# Nanobody design against a Planctomycetota nucleotidyltransferase family protein

This site on a nucleotidyltransferase family protein from Planctomycetota mixes hydrophobic side chains with charged ones, mostly acidic. A binder has to cover the nonpolar surface while accommodating the charges beside it.

Target sequence (possibly one domain of the protein): MVTLNDVRSRRDKILEIAARHGASRVRIFGSVSRGTDTPSSDIDLLVYMAPDRSLLDRIALIRDLEDLLHSSVDVVNERALHPEIRDEVLAEAVEL

Starting nanobody: EVQLVESGGGLVQAGGSLRLSCVASGIPVSALFAAWYRQPPGNERDWVATIMKTLIKYADSVKGRFTVSRDNAKNTLYLQMNSLEPEDTATYYCWDVKREIWGQGTLVTVSS

Backbone model:
């Protein structure tokens, strides 16, 4: 099981991997951020993908983070959220 | 691979109701972060609603008339549309927020 503290303990490496794939403003949201995670919970990350990066960059980011964290990771691109949803997700999300 | 297939569109009279379906494959619908969008003829796609785990939010234009729900047994996301108006005429799309994948769309025509 991966907790919020476990993810934060790898903050520097996560940010390094994110930057490699053009992702910034990395935040944790979902059940891990609320402390309601289960053993089968995905680690949900909210990122800002640079405009010149593709879906392939995000897939590669997910794979690298799963290798680092030994857990299922999903990445939501902040730009993919409708503005009215974005504020609610950001309010729930926590910084690394 | 994840696929989304919409259905349930058709012709309906103003004031009527219609339920759209989005059948997911490749992912349990309980894990799907999804949105409904619609594209009126000759216009851009407009946001209708988003469902992300327990977060559900609707566009003001449909709030109180449309409801999003899931049926885990059928692996299907629903959009229940009530009190339909001609302005609701559009092709409706289901969208996977995480994977940025669209369904093929289903046409809803609301006649006066």
């Amino acid at each position: 099981m991966v907790t919020l503290n476990d993810v934060r303990s790898r903050r520097d490496k996560i940010l390094e991997i994110a930057a490699r794939h053009g992702a910034s403003r990395v935040r944790i949201f979902g059940s891990v951020s609320r402390g309601t995670d289960t053993p089968s919970s995905d680690i949900d990350l909210l990122v800002y993908m640079a405009p010149d990066r593709s879906l392939l960059d995000r897939i590669a980011l997910i794979r690298d983070l799963e290798d680092l964290l030994h857990s299922s990771v999903d990445v939501v691109n902040e730009r993919a959220l409708h503005p009215e949803i974005r504020d609610e997700v950001l309010a729930e999300a926590v910084e690394l | 691979e994840v696929q989304l297939v919409e259905s349930g569109g058709g012709l309906v009279q103003a004031g009527g109701s219609l339920r759209l379906s989005c059948v997911a494959s490749g992912i349990p619908v309980s894990a799907l972060f999804a949105a409904w969008y619609r594209q009126p003829p000759g216009n851009e796609r407009d946001w209708v609603a988003t469902i992300m785990k327990t977060l559900i939010k609707y566009a003001d234009s449909v709030k109180g008339r449309f409801t999003v729900s899931r049926d885990n047994a059928k692996n299907t996301l629903y959009l229940q549309m009530n009190s339909l108006e001609p302005e609701d005429t559009a092709t409706y799309y289901c969208w996977d927020v995480k994977r940025e994948i669209w369904g093929q769309g289903t046409l809803v025509t609301v006649s006066s």

Nothing here is measured in a lab: both the structures and the effects of substitutions are computed predictions. Numbering is sequential along each chain and follows no antibody scheme. Each design is built on and compared with the template, the best sequence so far.

## 1. E100D

E100D is expected to give a much weaker binder. In the template, Glu100 of CDR3 forms a salt bridge with target Arg58 and rests against target Ala80. Aspartate keeps the charge but may be too short to do the same. The variant has no reliable predicted pose, and the template stands.

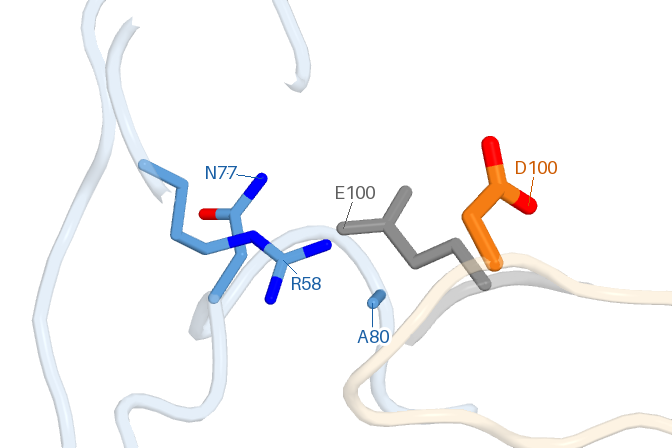
E100D laid onto the template's pose near target Arg58, Asn77 and Ala80, with the old side chain gray, the new one orange and target residues blue. The close-ups each come from a single predicted structure, whose polar contacts are dashed; a bond that most other predictions lack is treated as absent in the text.

## 2. K53R/K98Y/R99K

With K53R/K98Y/R99K, a much weaker binder is expected. The template's Lys53 pairs with target Asp44, and its Lys98 with both Asp44 and Asp74, while Arg99 only grazes the target. Tyrosine cannot form salt bridges, a plausible cause, but no dependable complex emerges to separate the three effects.

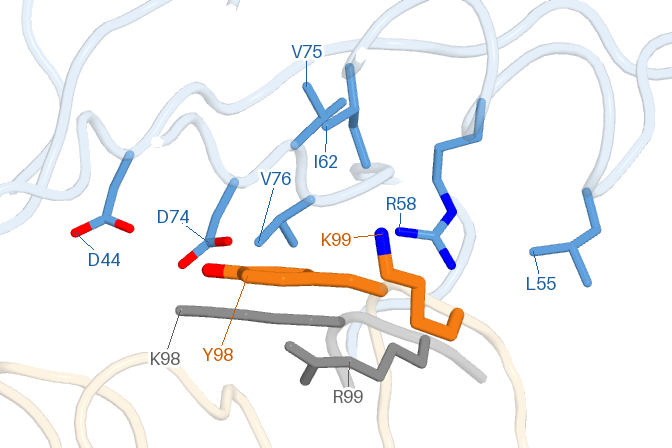
K98Y and R99K near target Asp44, Arg58 and Asp74.

## 3. K57R/W95F/V97I

K57R/W95F/V97I is expected to be a stronger binder and becomes the template. In CDR2, Arg57 keeps lysine's salt bridge to target Glu88 and its contact with Ile85. In CDR3, Ile97 packs against target Ala80 and Leu81, which the smaller valine only brushed. Phe95, like the tryptophan before it, hardly reaches the target. Fuller hydrophobic packing may help, though no substitution can be credited alone.

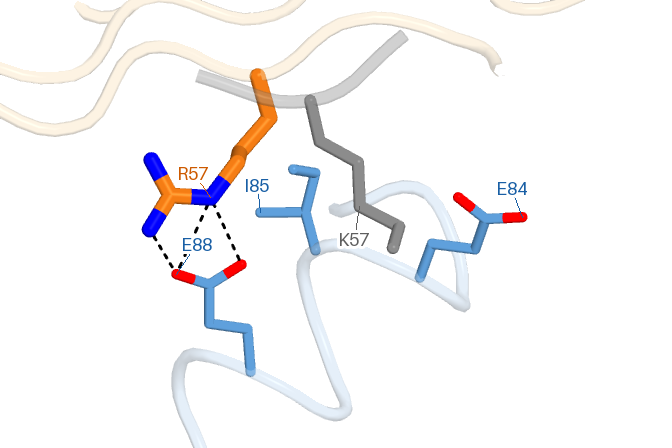
K57R beside target Glu84, Ile85 and Glu88.

## 4. F33K/T50M/M52Y

F33K/T50M/M52Y is expected to be a far weaker binder. The template's Phe33 (CDR1), Thr50 and Met52 (CDR2) together cover target Phe29, Val76, Leu81 and Ile85. A charge and two bulkier side chains probably fit this nonpolar patch poorly, although the model finds no convincing pose.

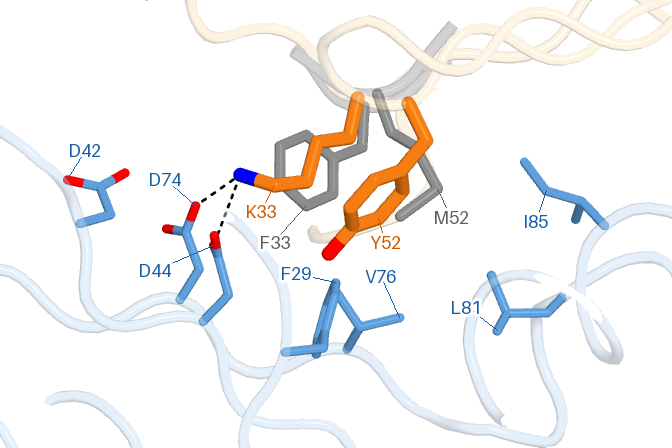
M52Y and F33K near target Phe29, Val76, Leu81 and Ile85.

## 5. L55I/R57Y/I97V

A weaker binder is expected from L55I/R57Y/I97V. The binder's Ile55 loses leucine's packing on target Ile85 and Glu88. Its Tyr57 lies against those residues and Val89 but gives up the Glu88 salt bridge, and its Val97 falls short of target Leu81. Any of these losses could contribute.

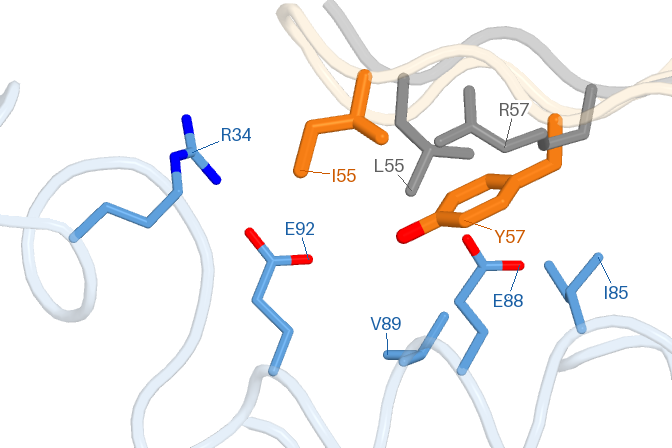
R57Y and L55I near target Ile85, Glu88, Val89 and Glu92.

## 6. M52E/K53N/E100Q

M52E/K53N/E100Q is expected to make a much weaker binder. It puts a carboxylate where methionine met target Phe29 and Leu81, and removes the charges that paired with target Asp44 and Arg58. Burying an acid is usually costly, but without a trustworthy pose that explanation is tentative.

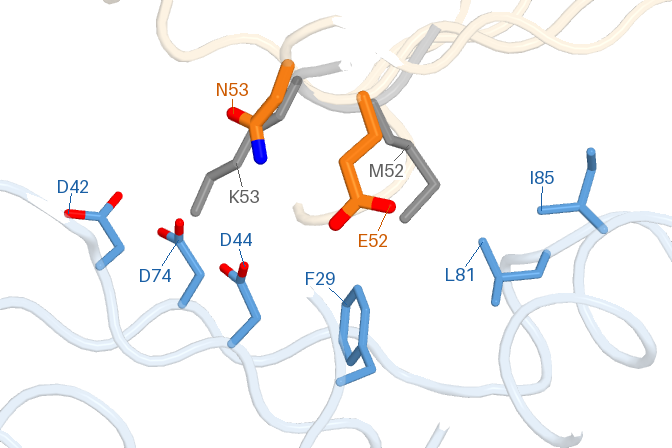
M52E and K53N laid onto the template's pose near target Phe29, Asp44 and Leu81.

## 7. R57A/I97V/R99Q

For R57A/I97V/R99Q, the expectation is a weaker binder. The binder's Ala57 cannot pair with target Glu88, and its Val97 only skims Ala80 and Leu81. Gln99 stays as peripheral as arginine was, so the two shortened side chains are the likelier causes.

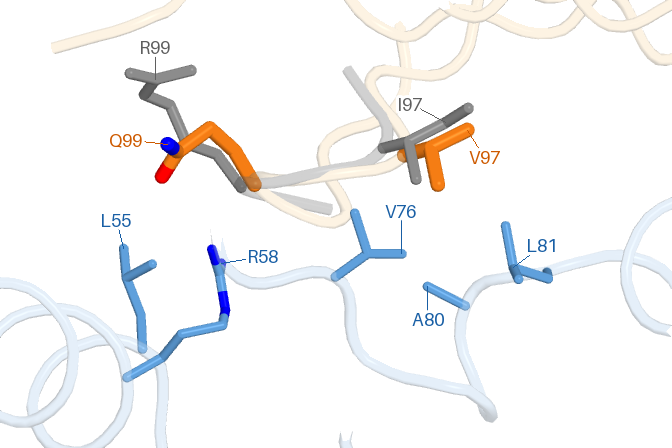
I97V and R99Q near target Arg58, Val76, Ala80 and Leu81.

## 8. K53H/L55F/F95D

K53H/L55F/F95D is expected to be a weaker binder. The binder's His53 trades a salt bridge with target Asp44 for a hydrogen bond, while Phe55 adds contacts with target Phe29 and Val89. Asp95 makes no lasting contact, and nearby Ile97 slips off target Leu81. The new acid may unsettle CDR3, but the mixed changes leave the cause open.

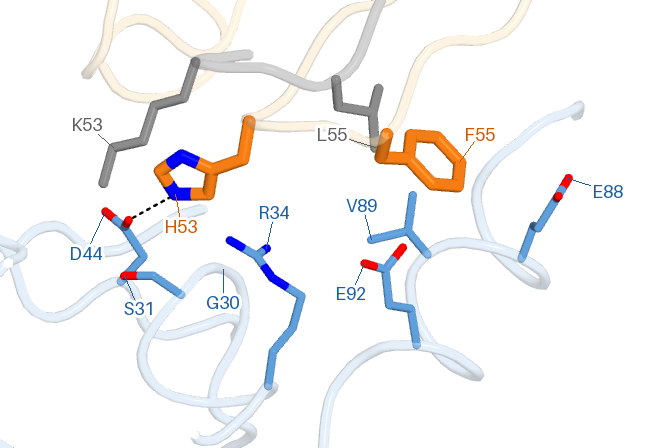
L55F and K53H near target Gly30, Asp44, Glu88 and Val89.

## 9. L32M/F33W/L55F

L32M/F33W/L55F is expected to yield a stronger binder and takes over as the template. The binder's Trp33 keeps phenylalanine's contacts with target Phe29 and Val76 and extends to Asp44 and Leu46. Phe55 adds target Val89 to leucine's contacts, while position 32 stays off the interface. The binder's Lys98 also regains a salt bridge to Asp44 that lapsed in design 3. The larger rings plausibly cover more nonpolar surface, though neither is tested alone.

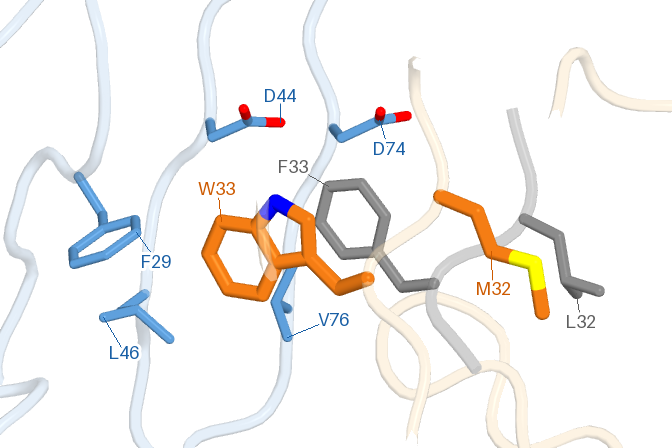
F33W and L32M near target Phe29, Asp44, Leu46 and Val76.

## 10. T50S/F55H/K98R

A far weaker binder is expected with T50S/F55H/K98R. Serine lacks threonine's methyl group next to target Ile85, and histidine is more polar than the ring it replaces on Ile85 and Val89. Arginine keeps lysine's charge but may fit differently between target Asp44 and Asp74. The predicted pose is too uncertain to show which matters.

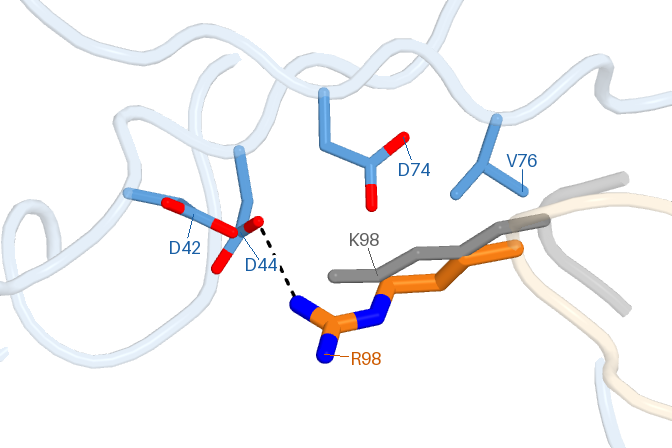
K98R near target Asp42, Asp44, Asp74 and Val76.

## 11. K98L

K98L alone is expected to give a much weaker binder. Leucine keeps the backbone hydrogen bond to target Arg58 and the packing on Asp74 and Val76, but loses the salt bridges to Asp44 and Asp74. This suggests that the acidic pair needs a positive partner and that packing cannot compensate.

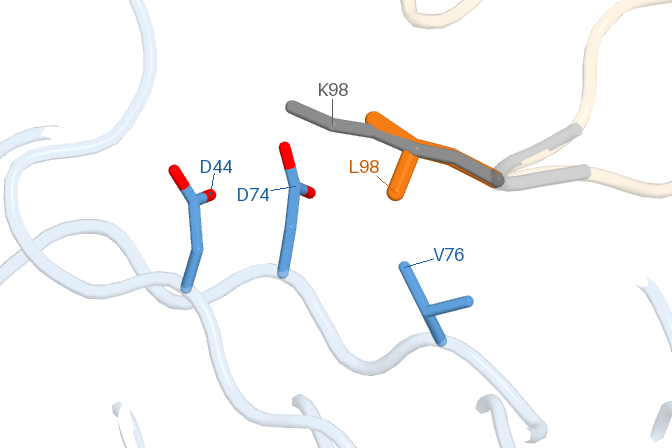
K98L beside target Asp44, Asp74 and Val76.

## 12. K53G

K53G is expected to be a stronger binder and is the new template. Glycine gives up the salt bridge to target Asp44 and makes no steady contact, so the contacts do not explain the gain. It may relax the CDR2 turn, while the binder's Lys98 still pairs with Asp44.

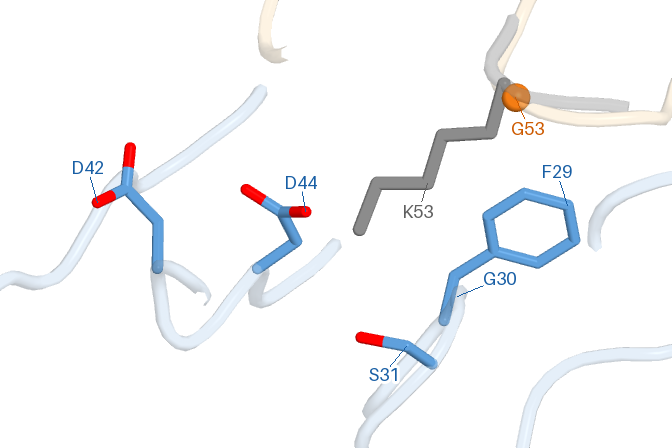
K53G near target Phe29, Gly30, Ser31 and Asp44.

## 13. R57K/R99F/E100I

R57K/R99F/E100I is expected to produce a weaker binder. Lys57 preserves the salt bridge to target Glu88. However, the template's Arg99 now pairs with target Asp74 and its Glu100 rests on Ala80, and neither hydrophobic replacement holds a contact. The loss therefore more likely comes from CDR3.

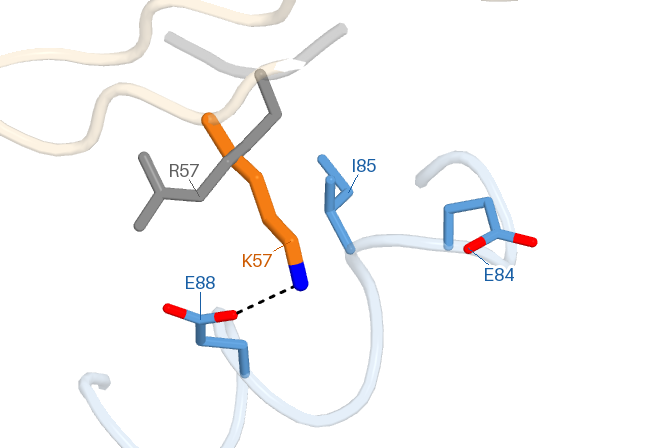
R57K beside target Glu84, Ile85 and Glu88.

## 14. R57S

With R57S, a weaker binder is expected. Serine loses the salt bridge to target Glu88 and scarcely reaches Ile85. Together with the tyrosine and alanine variants, this points to a need for a long, positive side chain.

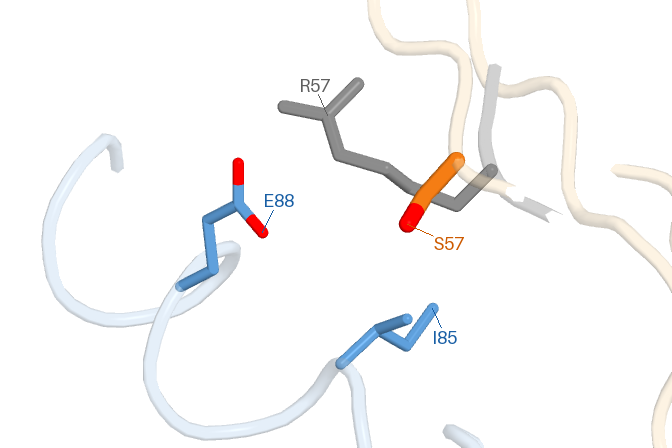
R57S beside target Ile85 and Glu88.

## 15. F55W

F55W is expected to be about as strong a binder as the template, which is kept. Tryptophan retains phenylalanine's contacts with target Ile85, Glu88, Val89 and Glu92, reaches Phe29, and hydrogen-bonds to Glu92. The binder's Arg57 also pairs with Glu92. These extra contacts bring no predicted gain, perhaps because phenylalanine already covers the useful surface.

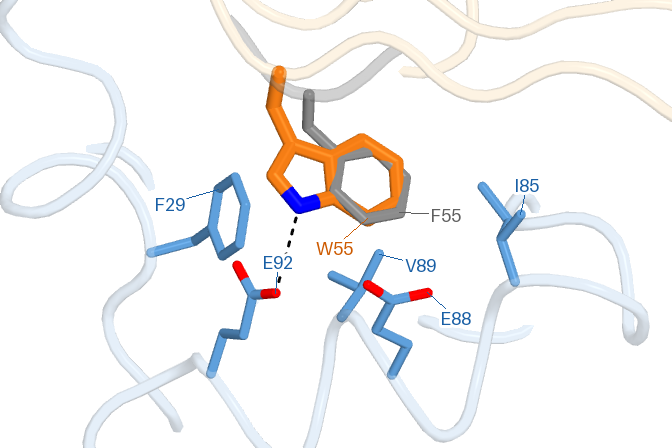
F55W among target Phe29, Ile85, Glu88, Val89 and Glu92.

## 16. F55E

F55E is expected to be a far weaker binder. Glutamate loses the ring's packing on target Ile85, Glu88 and Val89 and brings a negative charge close to Glu92. Lost hydrophobic cover and repulsion probably both contribute.

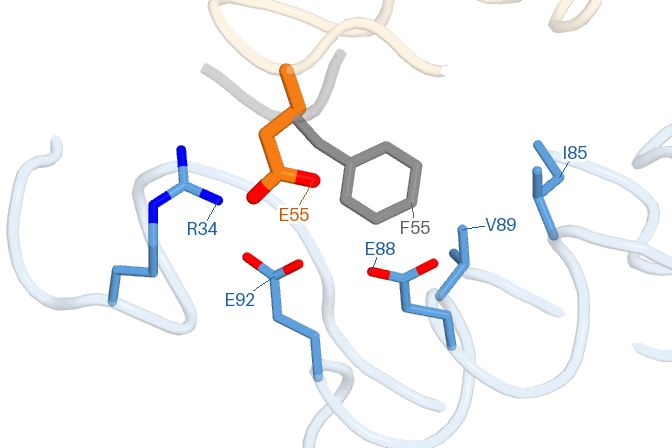
F55E near target Ile85, Glu88, Val89 and Glu92.

## The best design

Design 12 is the best overall. It carries L32M/F33W/K53G/L55F/K57R/W95F/V97I, has a confidently modelled interface, and is expected to be a much stronger binder than the starting nanobody.

Final sequence: EVQLVESGGGLVQAGGSLRLSCVASGIPVSAMWAAWYRQPPGNERDWVATIMGTFIRYADSVKGRFTVSRDNAKNTLYLQMNSLEPEDTATYYCFDIKREIWGQGTLVTVSS

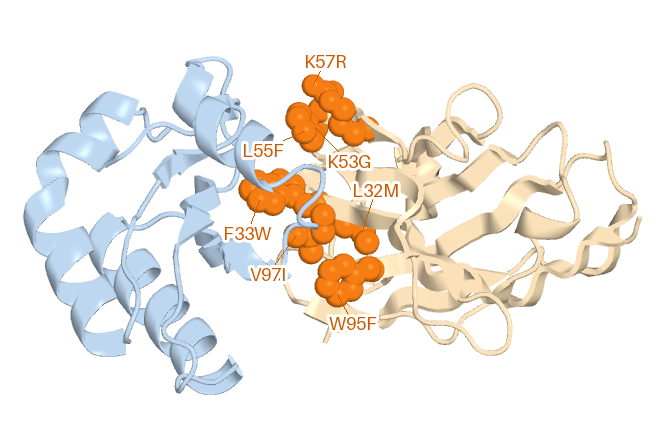
The whole final complex, with the target pale blue, the binder pale orange and side chains that differ from the start as orange spheres.

## What this target wants

The predictions favor broad hydrophobic cover. The binder's Trp33 and Met52 meet around target Phe29, Phe55 or Trp55 lies on Ile85 and Val89, and Ile97 rests on Ala80. Thr50 and the framework residues Tyr37 and Trp47 cover the target's stretch from His82 to Ile85.

They also favor well-placed positive charges: the binder's Lys98 between target Asp44 and Asp74, and a long basic residue at position 57 facing Glu88. Binder Arg99 adds a salt bridge to Asp74, while position 53 does better as glycine than as lysine.

Changes to avoid are a hydrophobic replacement for the binder's Lys98, an acid at position 55, a short neutral residue at 57, and shortening Glu100 to aspartate. Charges at binder positions 33 and 52 also look unfavorable, though they appear only alongside other substitutions.